Side-chain replacements in a nanobody designed against a TACK group flavodoxin family protein

Target, a flavodoxin family protein from the TACK group: MKILIVYYSRSGMNEKLAKVLQENLGCEMEKIEEFEDRRGMLGFIKSGMQSVLKKRTEIKPTKYDPAYYDIVIVVSPIWAGFIPPPMRTYLYNFREKFRRLAYASVSYSGYGNSKVLSDLEHLILKKVESHLLLKENEVKSSLYHDKVGYFLENLKKLE

Starting binder, a nanobody numbered sequentially along its chain: EVQLVESGGGLVQPGGSLRLSCAASGFEVGLFGMSWVRQAPGKGLEWVSYISIAGGSTNYADSVKGRFTISRDNSKNTLYLQMNSLRAEDTASYYCARLNYFTGRASVWGQGTLVTVSS

Folding the sequences together gives this model.
């Protein structure tokens, strides 16, 4: 099974998660980079508002074509219950090229938010095959190892 | 930098015990499957033991089952191999390895620690 990881991260928590998954899977990984300034309180409010409005913001060119992969694992934070604008741009641009998708996230509000999964599924018009939704406090206290293990096991079942 | 460093090897008499340590850096040891592998002088690699992500399961080669115990301490980011009832045929260089989840093959190796079991 050929896997691609595509991640967007601001604080580094989702980058950490993406690297753990990549090192376990031995797969290619794409970092989504943007041009927007999101620093400070105004940046925080902008990021939440843009996400609720389902905005797509410009991203830097990507290296990998998702059509060549059996599954793409999307790793990003969840902003106001939605996919962040840079990741939304990526997903929109390649929405007809994905074969299967999985979603992983480290967020402040936790996991199991069906709103973000529904947002993602409507955007790509495909079912998300598996998900890993973590809170920051789980990652910082090392209470997430079993959840990572179950996610990897579920991915292997798709072979 | 991702690194594994083994220690605790040495000379021990038959029937004796040793505890090997594998200190990990650059990653959380509990997030990966980990193994001990040994190489006797002039021989090929022999798999010894495995511990799963989060430590949910362990497995051992028949040659060491009941005598060796794999474990890890996530707070110290360290993998262990407790070796009891040592025999001359346990003489080898012992390596710890971090595994790829899908293939089960080593993605990172330590440098090894020598265990000599001799009268």
């Amino acid at each position: 099974m050929k896997i691609l990881i595509v991640y967007y991260s601001r604080s580094g928590m989702n980058e950490k998660l993406a690297k753990v998954l990549q090192e376990n899977l031995g797969c290619e990984m794409e970092k989504i980079e943007e041009f927007e300034d999101r620093r400070g309180m105004l940046g925080f409010i902008k990021s939440g508002m843009q996400s609720v409005l389902k905005k797509r913001t410009e991203i830097k060119p990507t290296k990998y074509d998702p059509a060549y992969y059996d599954i793409v694992i999307v790793v990003s934070p969840i902003w106001a219950g939605f996919i962040p604008p840079p990741m939304r741009t990526y997903l929109y641009n390649f929405r007809e090229k994905f074969r299967r998708l999985a979603y992983a996230s480290v967020s402040y509000s936790g996991y199991g938010n069906s709103k973000v999964l529904s947002d993602l599924e409507h955007l790509i018009l495909k079912k998300v095959e598996s998900h890993l939704l973590l809170k920051e406090n789980e990652v910082k206290s090392s209470l997430y190892h079993d959840k990572v293990g179950y996610f990897l096991e579920n991915l292997k079942k798709l072979e | 930098e991702v690194q594994l460093v083994e220690s605790g090897g040495g000379l021990v008499q038959p029937g004796g015990s040793l505890r090997l340590s594998c200190a990990a850096s650059g990653f959380e040891v509990g997030l990966f499957g980990m193994s001990w592998v040994r190489q006797a002088p002039g021989k090929g690699l022999e798999w010894v033991s495995y511990i799963s992500i989060a430590g949910g399961s362990t497995n051992y080669a028949d040659s060491v089952k009941g005598r060796f115990t794999i474990s890890r301490d996530n707070s110290k980011n360290t993998l262990y191999l407790q070796m009891n009832s040592l025999r001359a045929e346990d003489t080898a260089s012992y390596y710890c390895a971090r595994l790829n989840y899908f293939t089960g093959r080593a993605s990172v190796w330590g440098q090894g620690t020598l265990v000599t079991v001799s009268s």

All structures and binding effects are predictions from modelled interfaces, and none is measured.

Design 1 changes the starting binder by L to Y at position 31, F to Y at 32 and F to W at 102. It is predicted to be much the weaker binder. Originally, L31 rests against target V20, Y144, H145 and V148, F32 against target E23 and N24, and F102 among target M1, I3, L25, L155, K156 and E159. The larger side chains may crowd these sites, but no reliable pose emerges to show it.

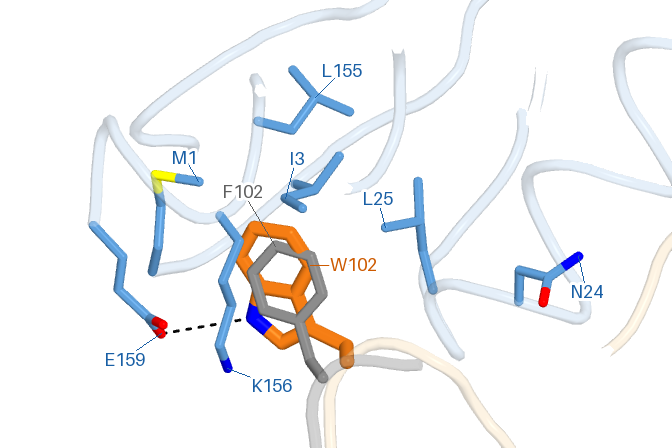
F to W at position 102 near target M1, I3 and L25, with the old side chain gray, the new one orange and the target blue. These views use one predicted model apiece and draw its polar contacts as dashes; the discussion ignores those that don't recur across predictions.

Design 2, with A to Y at position 54 and Y to I at 101, counts as a loss for predicted binding. Binder residue 54 trades target H145 and D146 for Y150. I101 keeps the backbone hydrogen bond to target N24 and the contact with L152, but loses the tyrosine's hydrogen bond to the E153 backbone.

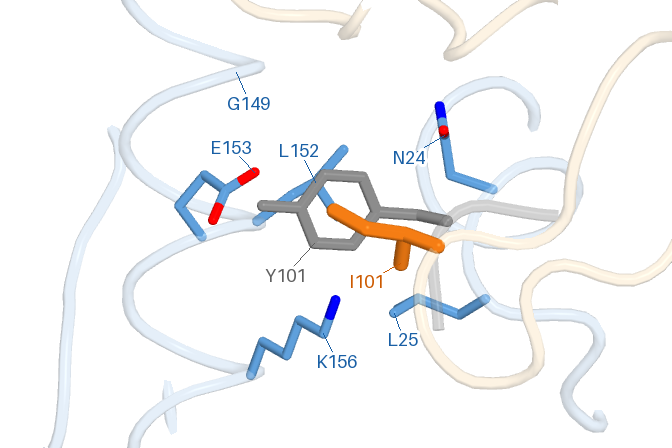
Y to I at position 101 near target N24, L152 and E153.

With R to K at position 98 and Y to I at 101 in design 3, predicted affinity falls sharply. K98 retains the salt bridge to target E23 without arginine's packing against it, and I101 leaves target L152 and E153. Both losses may contribute.

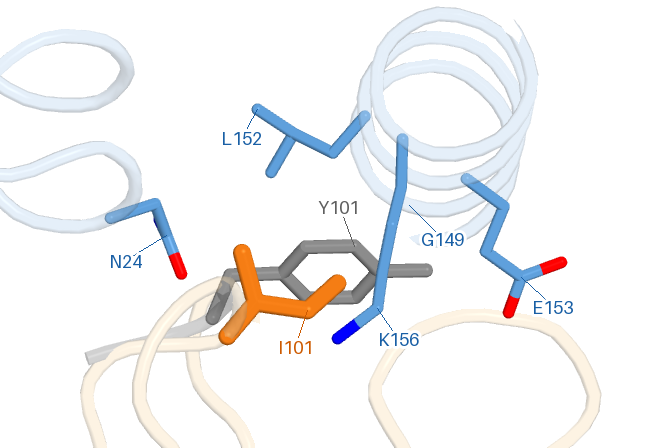
Y to I at position 101 near target N24, L152 and K156.

Design 4 carries L to M at position 31, R to I at 98 and F to N at 102, and its modelled binding is severely impaired. Its placement is uncertain. Isoleucine cannot form a salt bridge with target E23, and polar asparagine is probably ill suited to target I3 and L25.

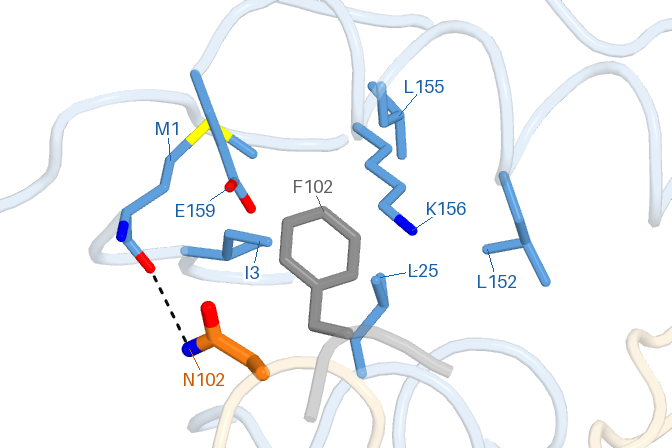
F to N at position 102 near target M1, I3 and L25.

Design 5, with N to Y at position 100 and Y to V at 101, is predicted to be the stronger binder. Binder residue 100 exchanges a hydrogen bond to the target L25 backbone for packing against G26, whose lack of a side chain may leave room for a ring. V101 keeps the backbone bond to target N24 and lies against N24 and L152. Neither replacement is tested alone, and both carry forward in the best design so far.

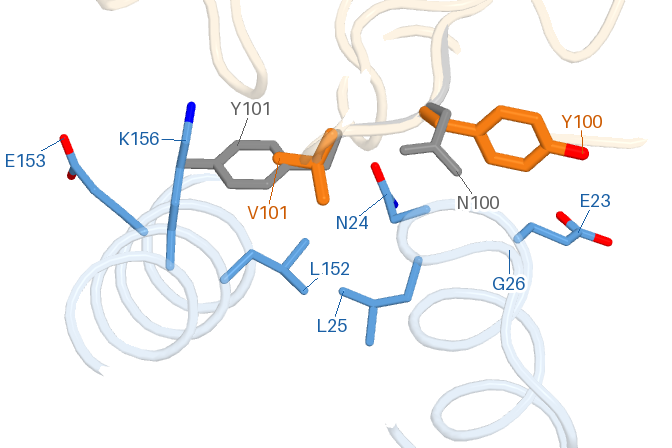
N to Y at position 100 and Y to V at 101 near target N24, G26 and L152.

Design 6 adds E to Q at position 28, L to I at 31 and R to K at 98, a heavy loss for predicted binding. No dependable complex is obtained. Binder E28 had formed a salt bridge with target K16 and hydrogen bonds with S142, Y144 and H145, so removing its charge is one plausible cause.

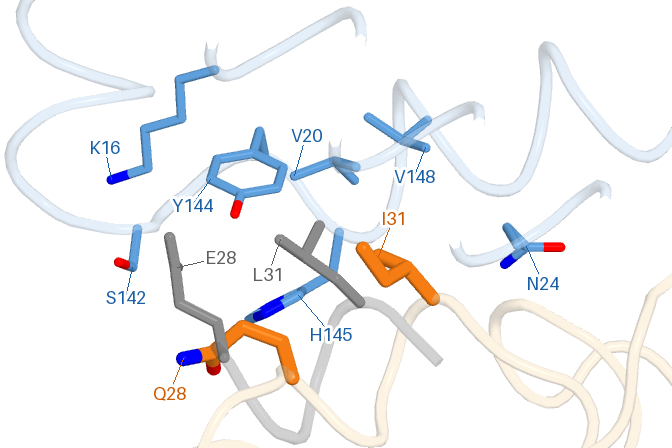
E to Q at position 28 and L to I at 31 near target K16, Y144 and H145.

With G to Y at position 30 and F to Q at 102 in design 7, expected affinity drops steeply. Y30 leans on target H145, which glycine only grazed, while binder E28 loses target K16 and S142. Q102 hydrogen bonds to the target M1 backbone but gives up I3, L155 and K156. The new contacts apparently do not repay these losses.

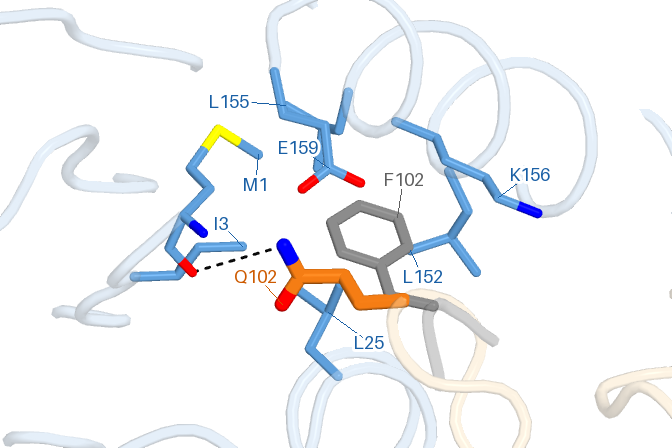
F to Q at position 102 near target M1, L25 and L155.

Design 8 carries L to F at position 31 and F to L at 102, and its predicted binding is impaired. F31 meets the same target residues as leucine, but binder E28 loses its hydrogen bond to target Y144. L102 retains only target L25 and K156. The cost cannot be assigned to either replacement.

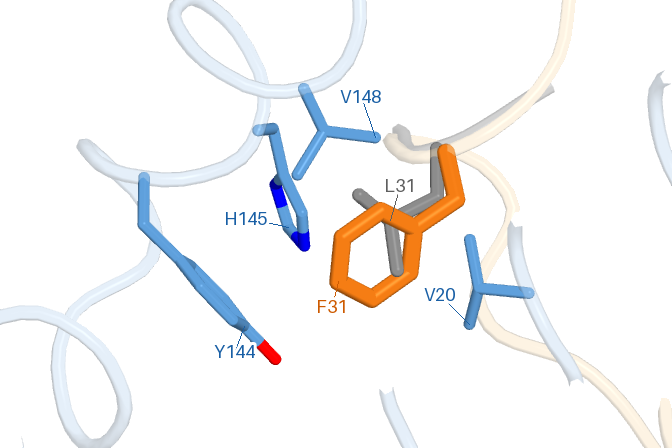
L to F at position 31 near target V20, Y144 and V148.

Design 9, with G to D at position 30, F to A at 32 and F to V at 102, is predicted to bind far more weakly. It has no trustworthy pose. Removing both rings probably strips packing from target E23 and N24 and from the patch around L25.

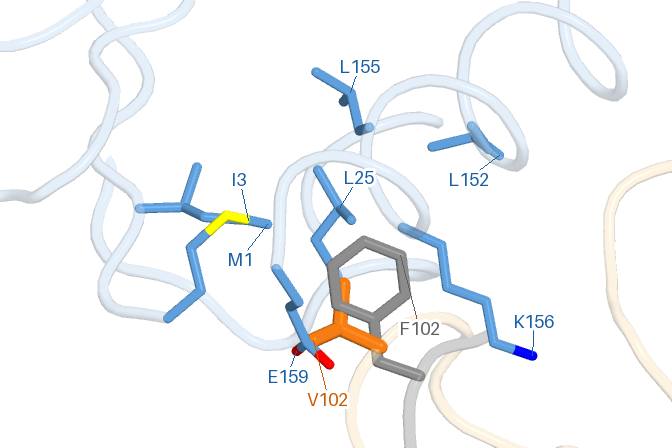
F to V at position 102 near target I3, L25 and L155.

In design 10, G to E at position 30 and F to Y at 32 amount to a large predicted loss. E30 gains a hydrogen bond to target H145, and Y32 gains one to target E23. However, E30 sits near the like charge of target D146, and binder E28 loses its salt bridge to K16 and its bond to H145, which may outweigh the gains.

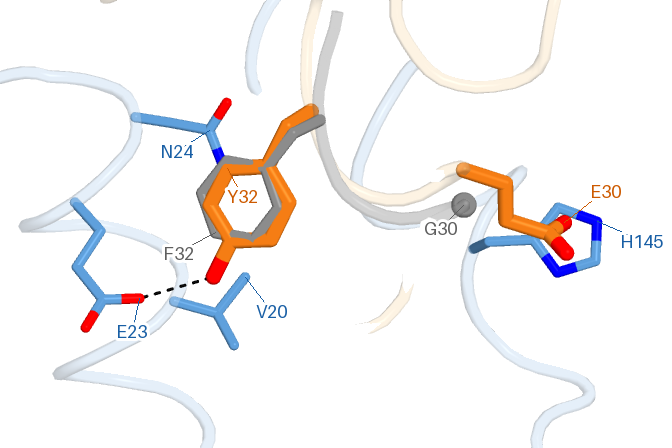
G to E at position 30 and F to Y at 32 near target E23 and H145.

With G to R at position 30 and F to M at 32 in design 11, computed affinity falls a long way. The pose is too uncertain to explain this, although methionine lacks the flat ring that covered target E23 and N24.

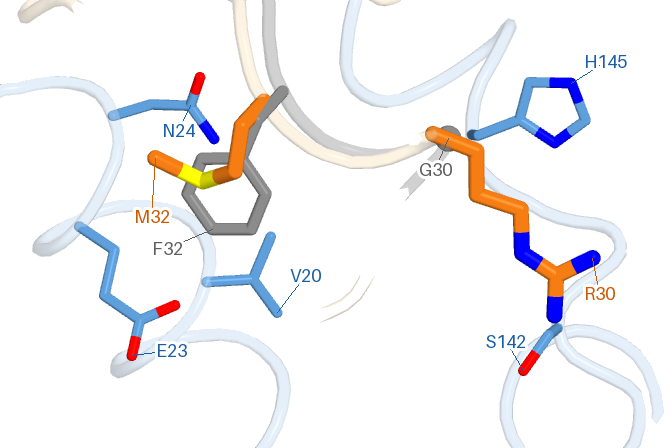
G to R at position 30 and F to M at 32 near target E23, N24 and H145.

Design 12 carries F to D at position 32, Y to L at 100 and F to Y at 102, and predicted binding is greatly impaired. New contacts cannot be established. In the earlier arrangement, D32 would face target E23, so charge repulsion may play a part.

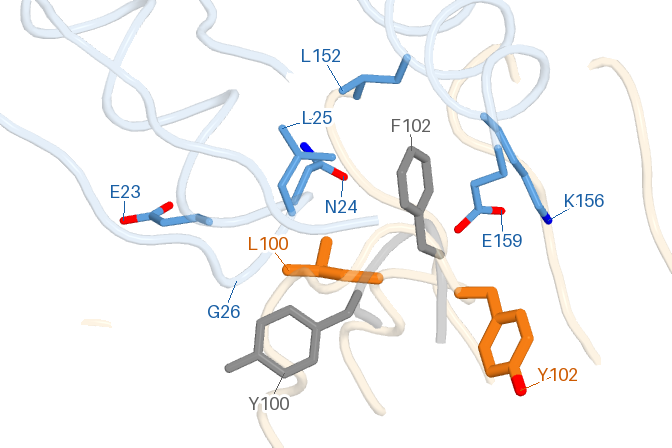
Y to L at position 100 and F to Y at 102, laid onto the earlier pose near target L25, G26 and K156.

Design 13, with A to P at position 54, G to R at 55 and F to L at 102, is predicted to bind more strongly. P54 leaves target H145 but fits against helix residues D146, G149, Y150 and E153, and may stiffen the binder loop. Where glycine made no lasting contact, R55 lies against target Y150 and hydrogen bonds to it, while its backbone bonds to D146. L102 holds target M1, L25 and K156. Since L102 also appears in the weaker design 8, the gain more plausibly comes from the other two replacements. All three carry forward in the best design so far.

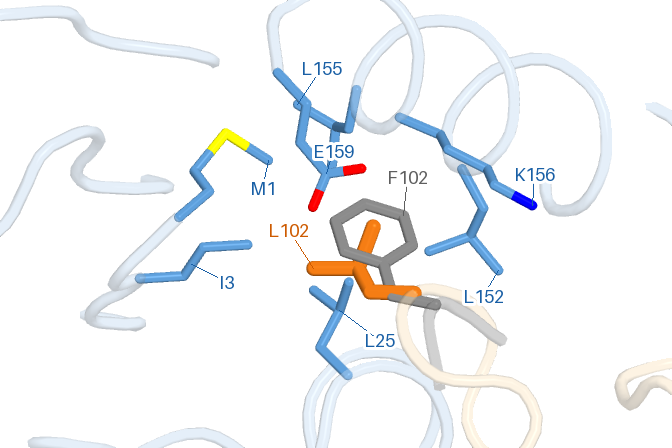
F to L at position 102 near target M1, L25 and K156.

Design 14 adds G to L at position 30, R to Y at 55 and L to T at 99, a major loss for modelled binding. Y55 keeps target Y150 but loses the bond to D146, and T99 gives up a faint contact with target N24. L30 presses on target H145, and binder E28 loses its bonds to K16, Y144 and H145. Together with designs 7 and 10, this suggests that side chains at position 30 disturb E28.

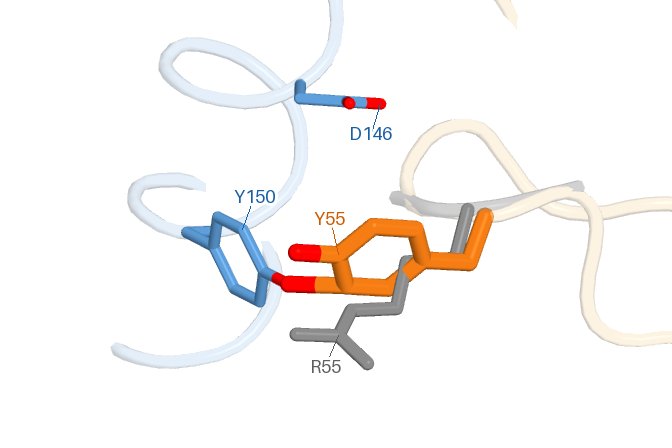
R to Y at position 55 near target D146 and Y150.

With I to R at position 53, Y to F at 100 and L to G at 102 in design 15, predicted affinity declines sharply. No clear binding position is found. Glycine cannot reproduce leucine's packing on target L25, and arginine may fit poorly where I53 met target G149.

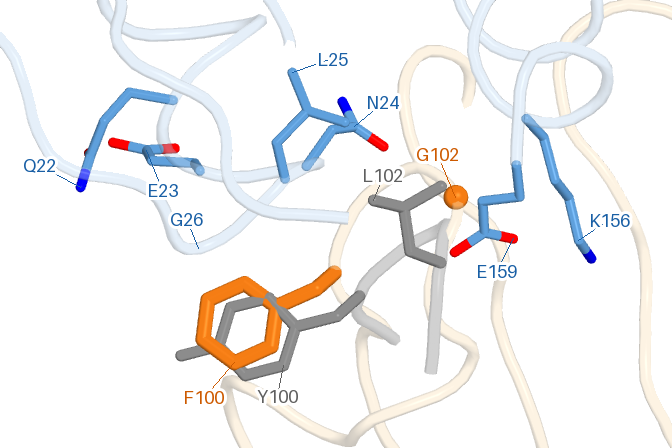
Y to F at position 100 and L to G at 102, laid onto the earlier pose near target L25, G26 and K156.

Design 16 carries F to I at position 32 and Y to F at 100, and expected binding is badly impaired. F100 still covers target G26, but I32 keeps only target N24. Binder R98 loses its salt bridge to target E23, and E28 its bonds to S142 and Y144, suggesting a shift across the interface.

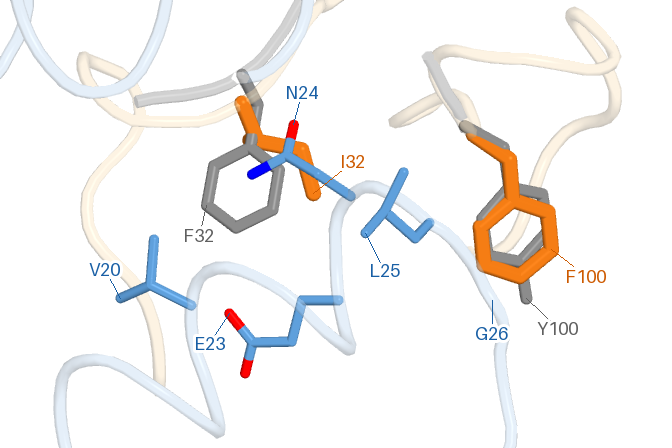
F to I at position 32 and Y to F at 100 near target E23, N24 and G26.

Design 17, with F to Y at position 32 and I to F at 53, is predicted to be a much weaker binder. Y32 hydrogen bonds to target E23, and F53 extends from target G149 to V148 and L152. Binder R55 gains a salt bridge to target E153 but loses its bonds to D146 and Y150, and P54 also leaves Y150. The larger F53 may displace this loop, although Y32 could share the blame.

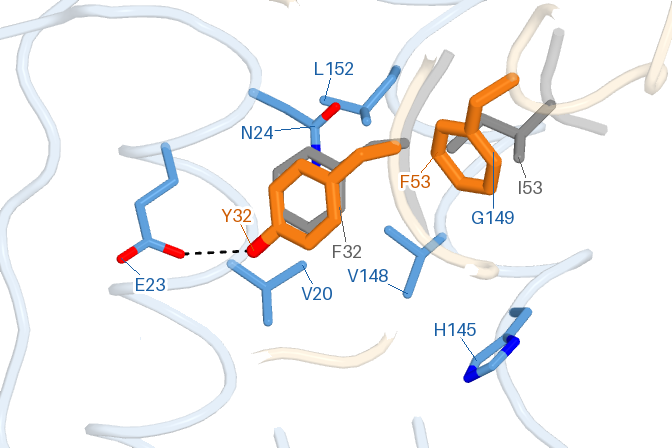
F to Y at position 32 and I to F at 53 near target E23, G149 and L152.

The best overall is design 13, which is predicted to bind far better than the start and has a confidently modelled interface: EVQLVESGGGLVQPGGSLRLSCAASGFEVGLFGMSWVRQAPGKGLEWVSYISIPRGSTNYADSVKGRFTISRDNSKNTLYLQMNSLRAEDTASYYCARLYVLTGRASVWGQGTLVTVSS

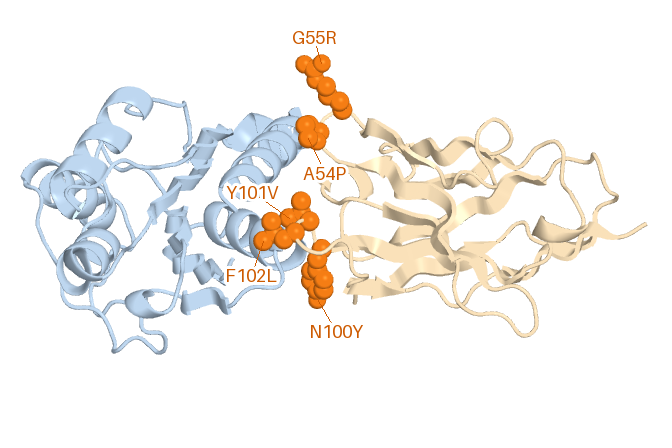
The final complex, with the target pale blue, the binder pale orange and the replaced side chains as orange spheres.

The predictions favor two charged anchors on the binder, E28 for target K16 and its polar neighbors, and R98 for target E23. They favor leucine at 31 against target V20 and V148, and phenylalanine at 32 over E23 and N24. Along the target helix from D146 to E153, the preferred combination is isoleucine at 53, proline at 54 and arginine at 55. Around target N24 to G26, it is tyrosine at 100, a compact valine at 101 and a sizeable nonpolar residue at 102, either leucine or phenylalanine.

Because replacements are always grouped, individual preferences remain inferences. The predictions argue against replacing binder G30, L31, F32 or R98, placing small or polar residues at 102, and adding contacts at the expense of those made by E28 or R55.